Biochemist: How does a binder grip a patch of beta sheet where a few greasy side chains lie among charged and polar ones that are costly to strip of water? That is the problem posed by GrlR, a negative regulator from Enterobacterales.

The target sequence is MKDGIYKLIFNTNVNRNGMLNGILTVRDGRINGGDYVCYYKGKVSGSTAEVKSVPHNKHDTNAFNGHSPVDLELRIEEHGAAYLFKGNVVGDRSNEIHGELHFLSDLA

The starting 65-residue minibinder is SEEEITAVLKKQAEELIEKAKEEGGMVEELKKMIAIMEKAVEQYPDNEELQFALFQLRGQLFDAQ

Structure prediction before any mutation:
Amino acid sequence: MKDGIYKLIFNTNVNRNGMLNGILTVRDGRINGGDYVCYYKGKVSGSTAEVKSVPHNKHDTNAFNGHSPVDLELRIEEHGAAYLFKGNVVGDRSNEIHGELHFLSDLA
Amino acid sequence: SEEEITAVLKKQAEELIEKAKEEGGMVEELKKMIAIMEKAVEQYPDNEELQFALFQLRGQLFDAQ
């Protein structure tokens, strides 16, 4: 996965009719970023990723219907100029996430 | 008009997604609709309804493949 700054858009089973927005950075397969509710940290390995979602805004419920950190297991596919991903909360396969990463810029 | 184009494309995308969820597959139809929607988003880059419709179509294609 190319190093850079990416626009993150995603939803989950809790909010399938919505679309959440955030920012992620990728550096040497390491993911860091966040949105209004959570920050994200993890690692890409080939076509898979492991990402931790950690709430930082107590006044909102996270997209996984809770207030606690969750671990995500993801599959990633390149589709044209974007990366698409799908996955679930580790230990809760019914708690699914779907999203996209769109390249914005090189890293500083 | 942008509003008319948005209403037509959103309805078409929603119908295709519902059909694909019920019947499965429909990869070629989804690819065609995605190409149309991508052009619409290029024309109207600040239109959140078109952006969301494209997002939903791509998600459905991912499931179909």
């Amino acid at each position: 996965m190319k190093d850079g700054i990416y626009k993150l858009i995603f939803n989950t089973n809790v909010n399938r009719n919505g679309m959440l927005n955030g920012i992620l950075t990728v550096r040497d397969g390491r993911i860091n970023g966040g949105d209004y509710v959570c920050y994200y940290k993890g690692k890409v390995s080939g076509s898979t990723a492991e990402v931790k979602s950690v709430p930082h805004n107590k006044h909102d419920t996270n997209a996984f219907n809770g207030h606690s950190p969750v671990d995500l297991e993801l599959r990633i596919e390149e589709h044209g100029a974007a990366y698409l991903f799908k996955g679930n909360v580790v230990g809760d396969r019914s708690n699914e996430i779907h999203g996209e990463l769109h390249f914005l810029s090189d890293l500083a | 008009s942008e509003e008319e184009i948005t209403a037509v494309l959103k309805k078409q995308a929603e119908e295709l997604i519902e059909k694909a969820k019920e019947e499965g597959g429909m990869v070629e139809e989804l690819k065609k609709m995605i190409a149309i929607m991508e052009k619409a988003v290029e024309q109207y880059p600040d239109n959140e309804e078109l952006q969301f419709a494209l997002f939903q179509l791509r998600g459905q294609l991912f499931d179909a493949q």

Structural biologist: All structures and binding effects here are computed, not measured. The binder starts with helix 3 against the sheet, presenting F52, F55, R58, F62 and D63. Each round mutates the best design so far, which I call the template.

Biochemist: What does Q51R do in helix 3?

Structural biologist: The predicted effect is neutral. Glutamine and arginine both just graze target M19, and the new charge finds no partner. The template stays.

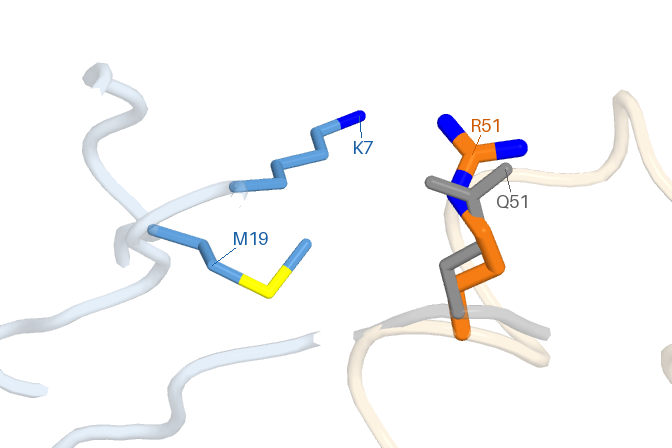
Q51R near target K7 and M19, with the old side chain gray, the new one orange and target residues blue. In every panel, a dashed line is a polar contact in that particular model; the text follows the consensus of the predictions, so the two can differ.

Biochemist: And R58F, further along that helix?

Structural biologist: It is predicted to destabilize the complex. Binder R58 rests on target L84 and forms a salt bridge with E100, whereas the variant has no reliable placement. Leaving that carboxylate unpaired may be the cost, and the mutation is set aside.

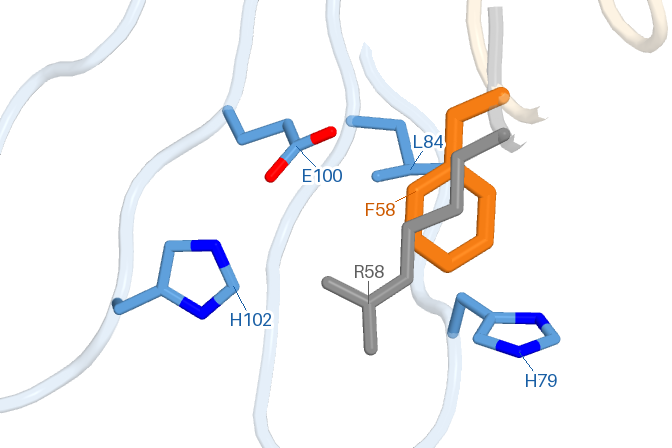
R58F beside target H79, L84, E100 and H102.

Biochemist: What about F55A/F62N?

Structural biologist: The predicted effect is negative. Binder F55 covers target I9, F10, N11, M19, H98, G99 and E100, while F62 lies against target E77, L84, F85 and K86. The variant's binding mode is uncertain. Lost nonpolar surface is a likely cause, though neither mutation can be blamed alone.

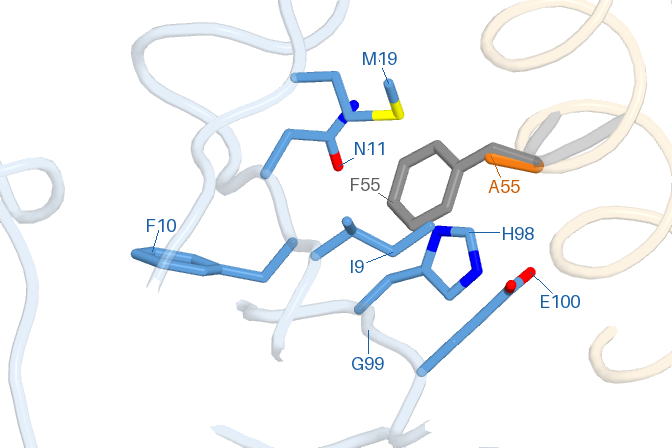
F55A laid onto the earlier pose, among target I9, F10, N11, M19 and H98.

Biochemist: How does F55W/F62Y compare?

Structural biologist: This pair is also predicted to destabilize the complex, so both phenylalanines stay. No dependable pose emerges. The larger indole or the added hydroxyl may fit poorly, suggesting that aromatic character alone is insufficient.

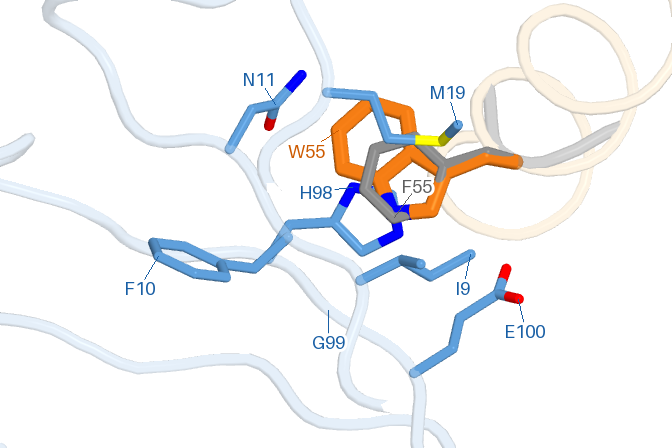
F55W laid onto the earlier pose, among target I9, F10, N11, M19 and H98.

Biochemist: And F62L by itself?

Structural biologist: Predicted binding is about the same, and the template stands. Leucine reaches the same target residues, E77, L84, F85 and K86, so this position apparently needs no ring.

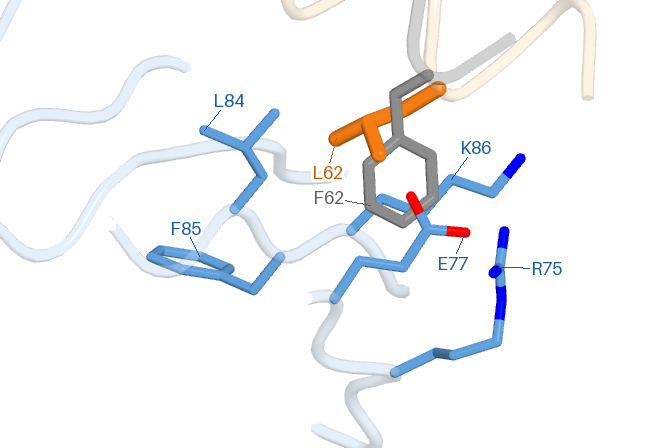
F62L with target R75, E77, L84, F85 and K86.

Biochemist: What happens with Q51R/F62M?

Structural biologist: The predicted effect is positive, and both mutations enter the template. Binder M62 keeps the ring's partners and adds target R75, through packing and a backbone hydrogen bond. Binder Q65 gains a hydrogen bond to target E77, while R51 has no persistent contact. Flexible methionine may settle better among these long side chains, but no variant isolates its contribution.

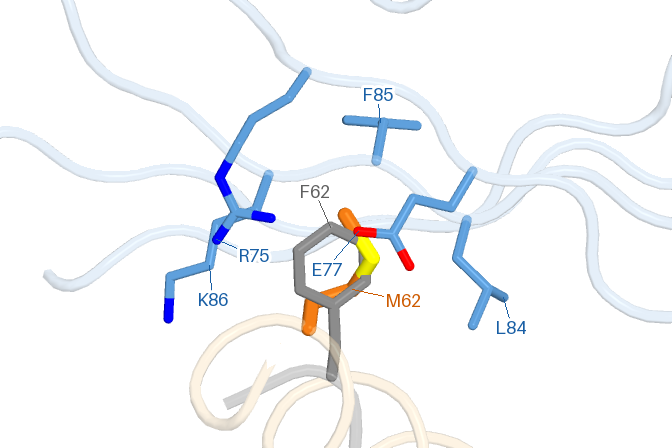
F62M with target R75, E77, L84, F85 and K86.

Biochemist: What about V8A, in helix 1?

Structural biologist: It makes no appreciable difference to the prediction. Neither side chain steadily touches the target, and valine stays.

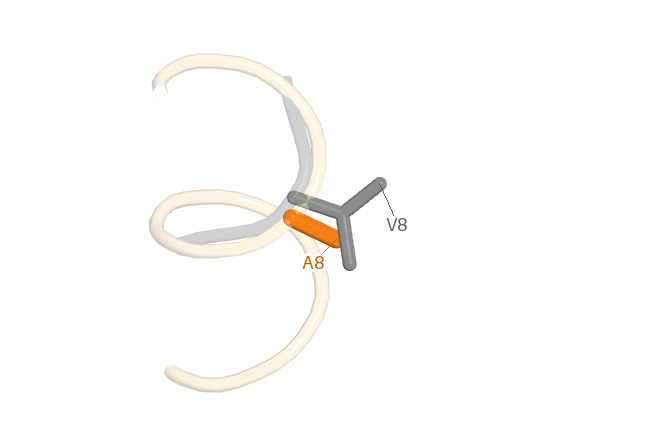
V8A, with no target residue near enough to draw.

Biochemist: Back in helix 3, what does D63W do?

Structural biologist: Its predicted effect is negative. Binder D63 lies against target K86 in a salt bridge, and with tryptophan the binder cannot be placed with confidence. Lost charge pairing or added bulk could explain that, and aspartate remains.

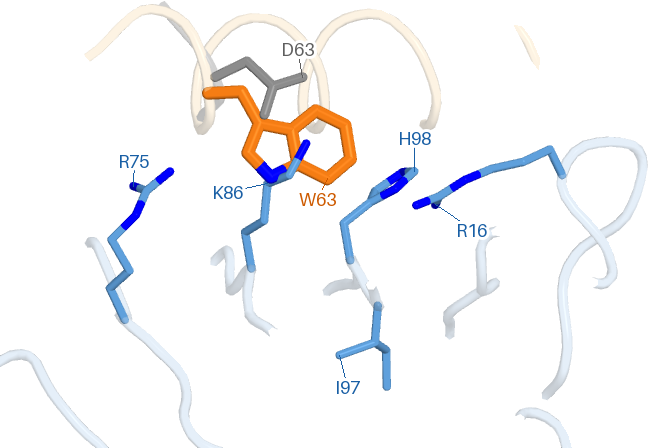
D63W laid onto the earlier pose, near target R16, R75, K86, I97 and H98.

Biochemist: And R58F on the current template?

Structural biologist: This time it is predicted to stabilize the complex, and it is carried forward. The ring contacts target H79, L84 and E100, while binder R51 takes over the salt bridge to E100. That handover probably explains the reversal: the earlier variant, with glutamine at 51, has no replacement charge there.

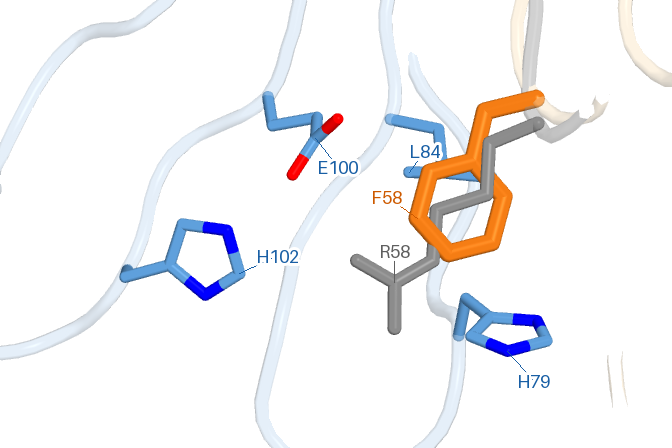
R58F with target H79, L84, E100 and H102.

Biochemist: How does F52W fare?

Structural biologist: The predicted effect is strongly negative, so the template is unchanged. Binder F52 nestles against the target loop at N17, G18 and M19, but the variant finds no convincing pose. There may be too little room along that loop for an indole.

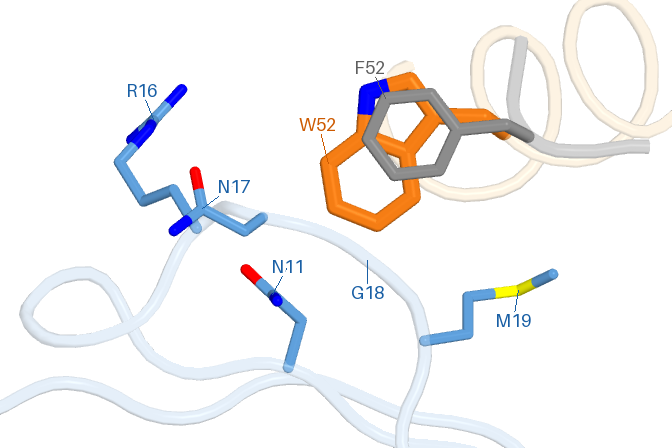
F52W beside target N11, R16, N17, G18 and M19.

Biochemist: What about G59A, also in helix 3?

Structural biologist: It is predicted to destabilize the complex greatly. Glycine only brushes target K86 and H98. Alanine presses on H98, while binder F55 loses a backbone hydrogen bond with that histidine and binder F52 loses contact with target G18. The methyl seems to wedge the helix off the sheet. Glycine stays.

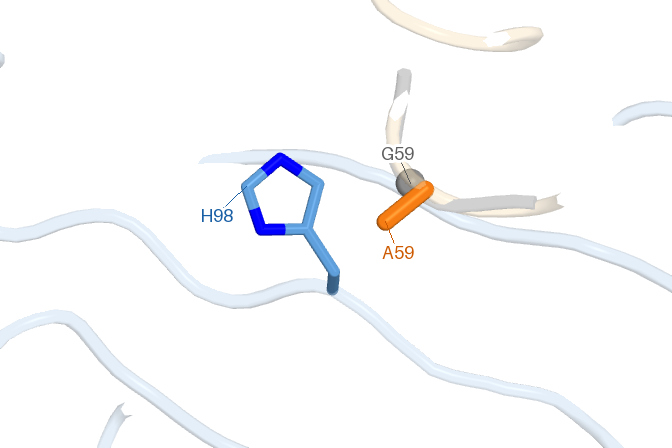
G59A next to target H98.

Biochemist: And E38L, in helix 2?

Structural biologist: The predicted effect is negative, and it is dropped. A hydrogen bond to target H79 gives way to packing, and the binder shifts. Binder I34, R51 and L54 now meet target H79, I9 and L84 respectively, but F52 leaves the target loop. The new contacts apparently fail to repay those losses.

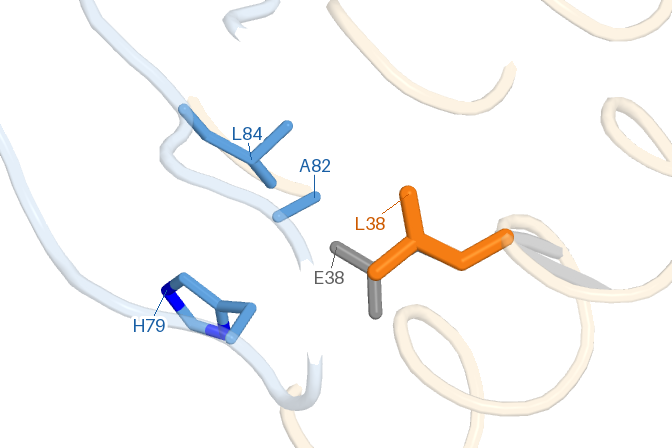
E38L near target H79, A82 and L84, with the old binder laid onto the new pose.

Biochemist: What does F58Y change?

Structural biologist: Little, as the predicted effect is neutral. Tyrosine touches target H79, L84 and E100 just as phenylalanine does, so the hydroxyl seems tolerated without adding anything. The template keeps F58.

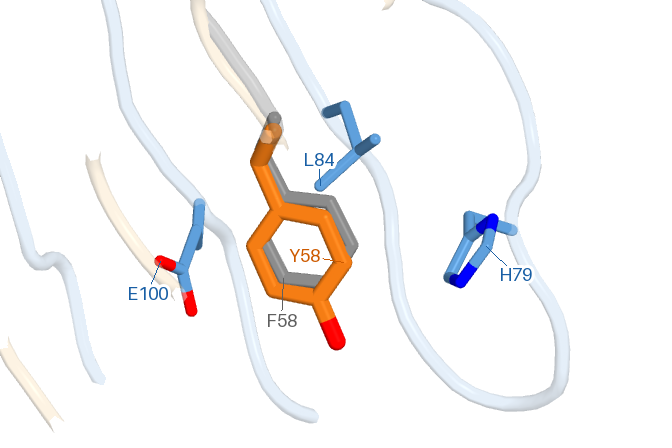
F58Y against target H79, L84 and E100.

Biochemist: How about R51A/F55V?

Structural biologist: A large destabilization is predicted, and neither mutation is kept. Alanine cannot form the salt bridge to target E100, and valine is unlikely to span the patch from target I9 to H98 as the ring does. The pose is uncertain, and the two effects cannot be separated.

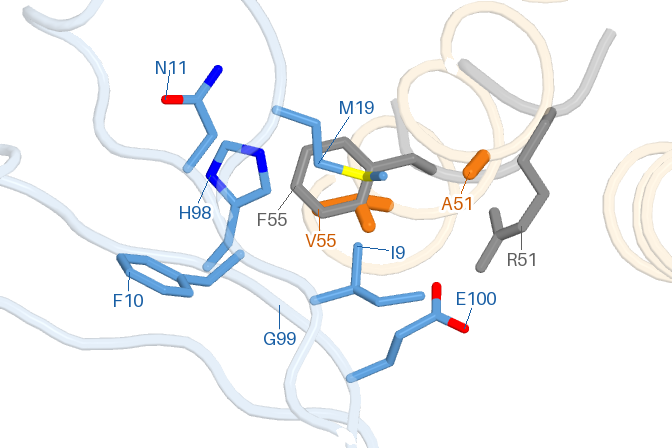
R51A/F55V with target I9, F10, N11, M19, H98, G99 and E100.

Biochemist: And Q65L, at the binder's C terminus?

Structural biologist: This is predicted to stabilize the complex, and it joins the template. Glutamine's hydrogen bond to target E77 is replaced by leucine packing against the same residue. An exposed hydrogen bond may be worth little in competition with water, but the contacts alone do not explain the gain.

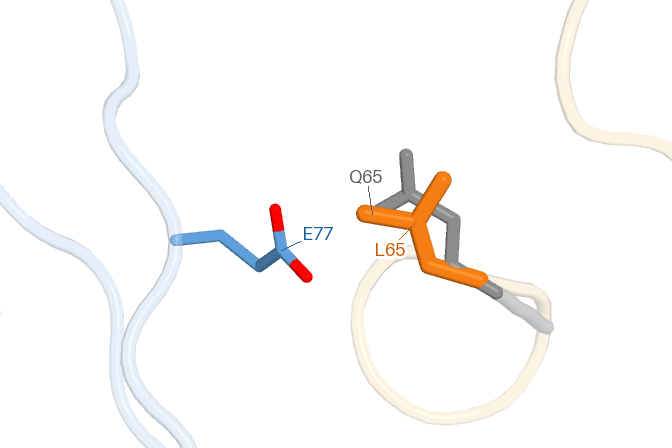
Q65L beside target E77.

Biochemist: What does D63E do?

Structural biologist: Predicted binding hardly moves, so aspartate stays. Glutamate preserves the packing and salt bridge with target K86 but comes near target E96, where repulsion may offset any benefit of its longer reach.

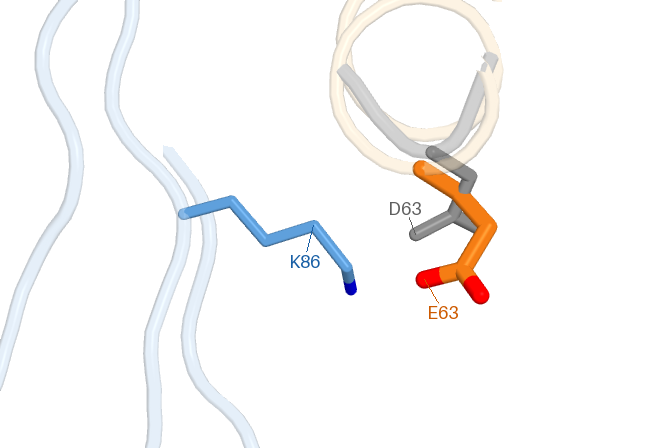
D63E beside target K86.

Biochemist: Which design comes out best overall?

Structural biologist: The one carrying Q51R/R58F/F62M/Q65L. It is predicted to bind far better than the start, with a confidently modelled interface.

Its sequence is SEEEITAVLKKQAEELIEKAKEEGGMVEELKKMIAIMEKAVEQYPDNEELRFALFQLFGQLMDAL

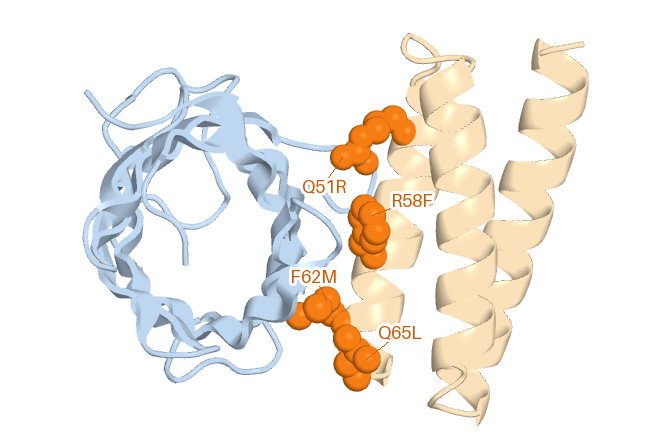
The final complex, with the target pale blue, the binder pale orange and the Q51R/R58F/F62M/Q65L side chains as orange spheres.

Biochemist: So what does this target want from a binder?

Structural biologist: The predictions favor a close-lying helix with a nonpolar face. On the binder, that means phenylalanine at 52 against the target loop, phenylalanine at 55 across the strands, and phenylalanine or tyrosine at 58 over target L84. Position 62 suits a hydrophobic chain, methionine in the best design, and 65 favors leucine over glutamine.

Around that face, they favor partners for the target's polar groups: binder R51 for E100, an acid at binder 63 for K86, and binder E38 for H79. The ring at 58 appears to help only when another residue pairs with target E100.

They disfavor tryptophan at 52 or 63, leucine at 38, and even an added methyl at glycine 59. Replacing F55 also looks risky, although that evidence comes entirely from double mutations.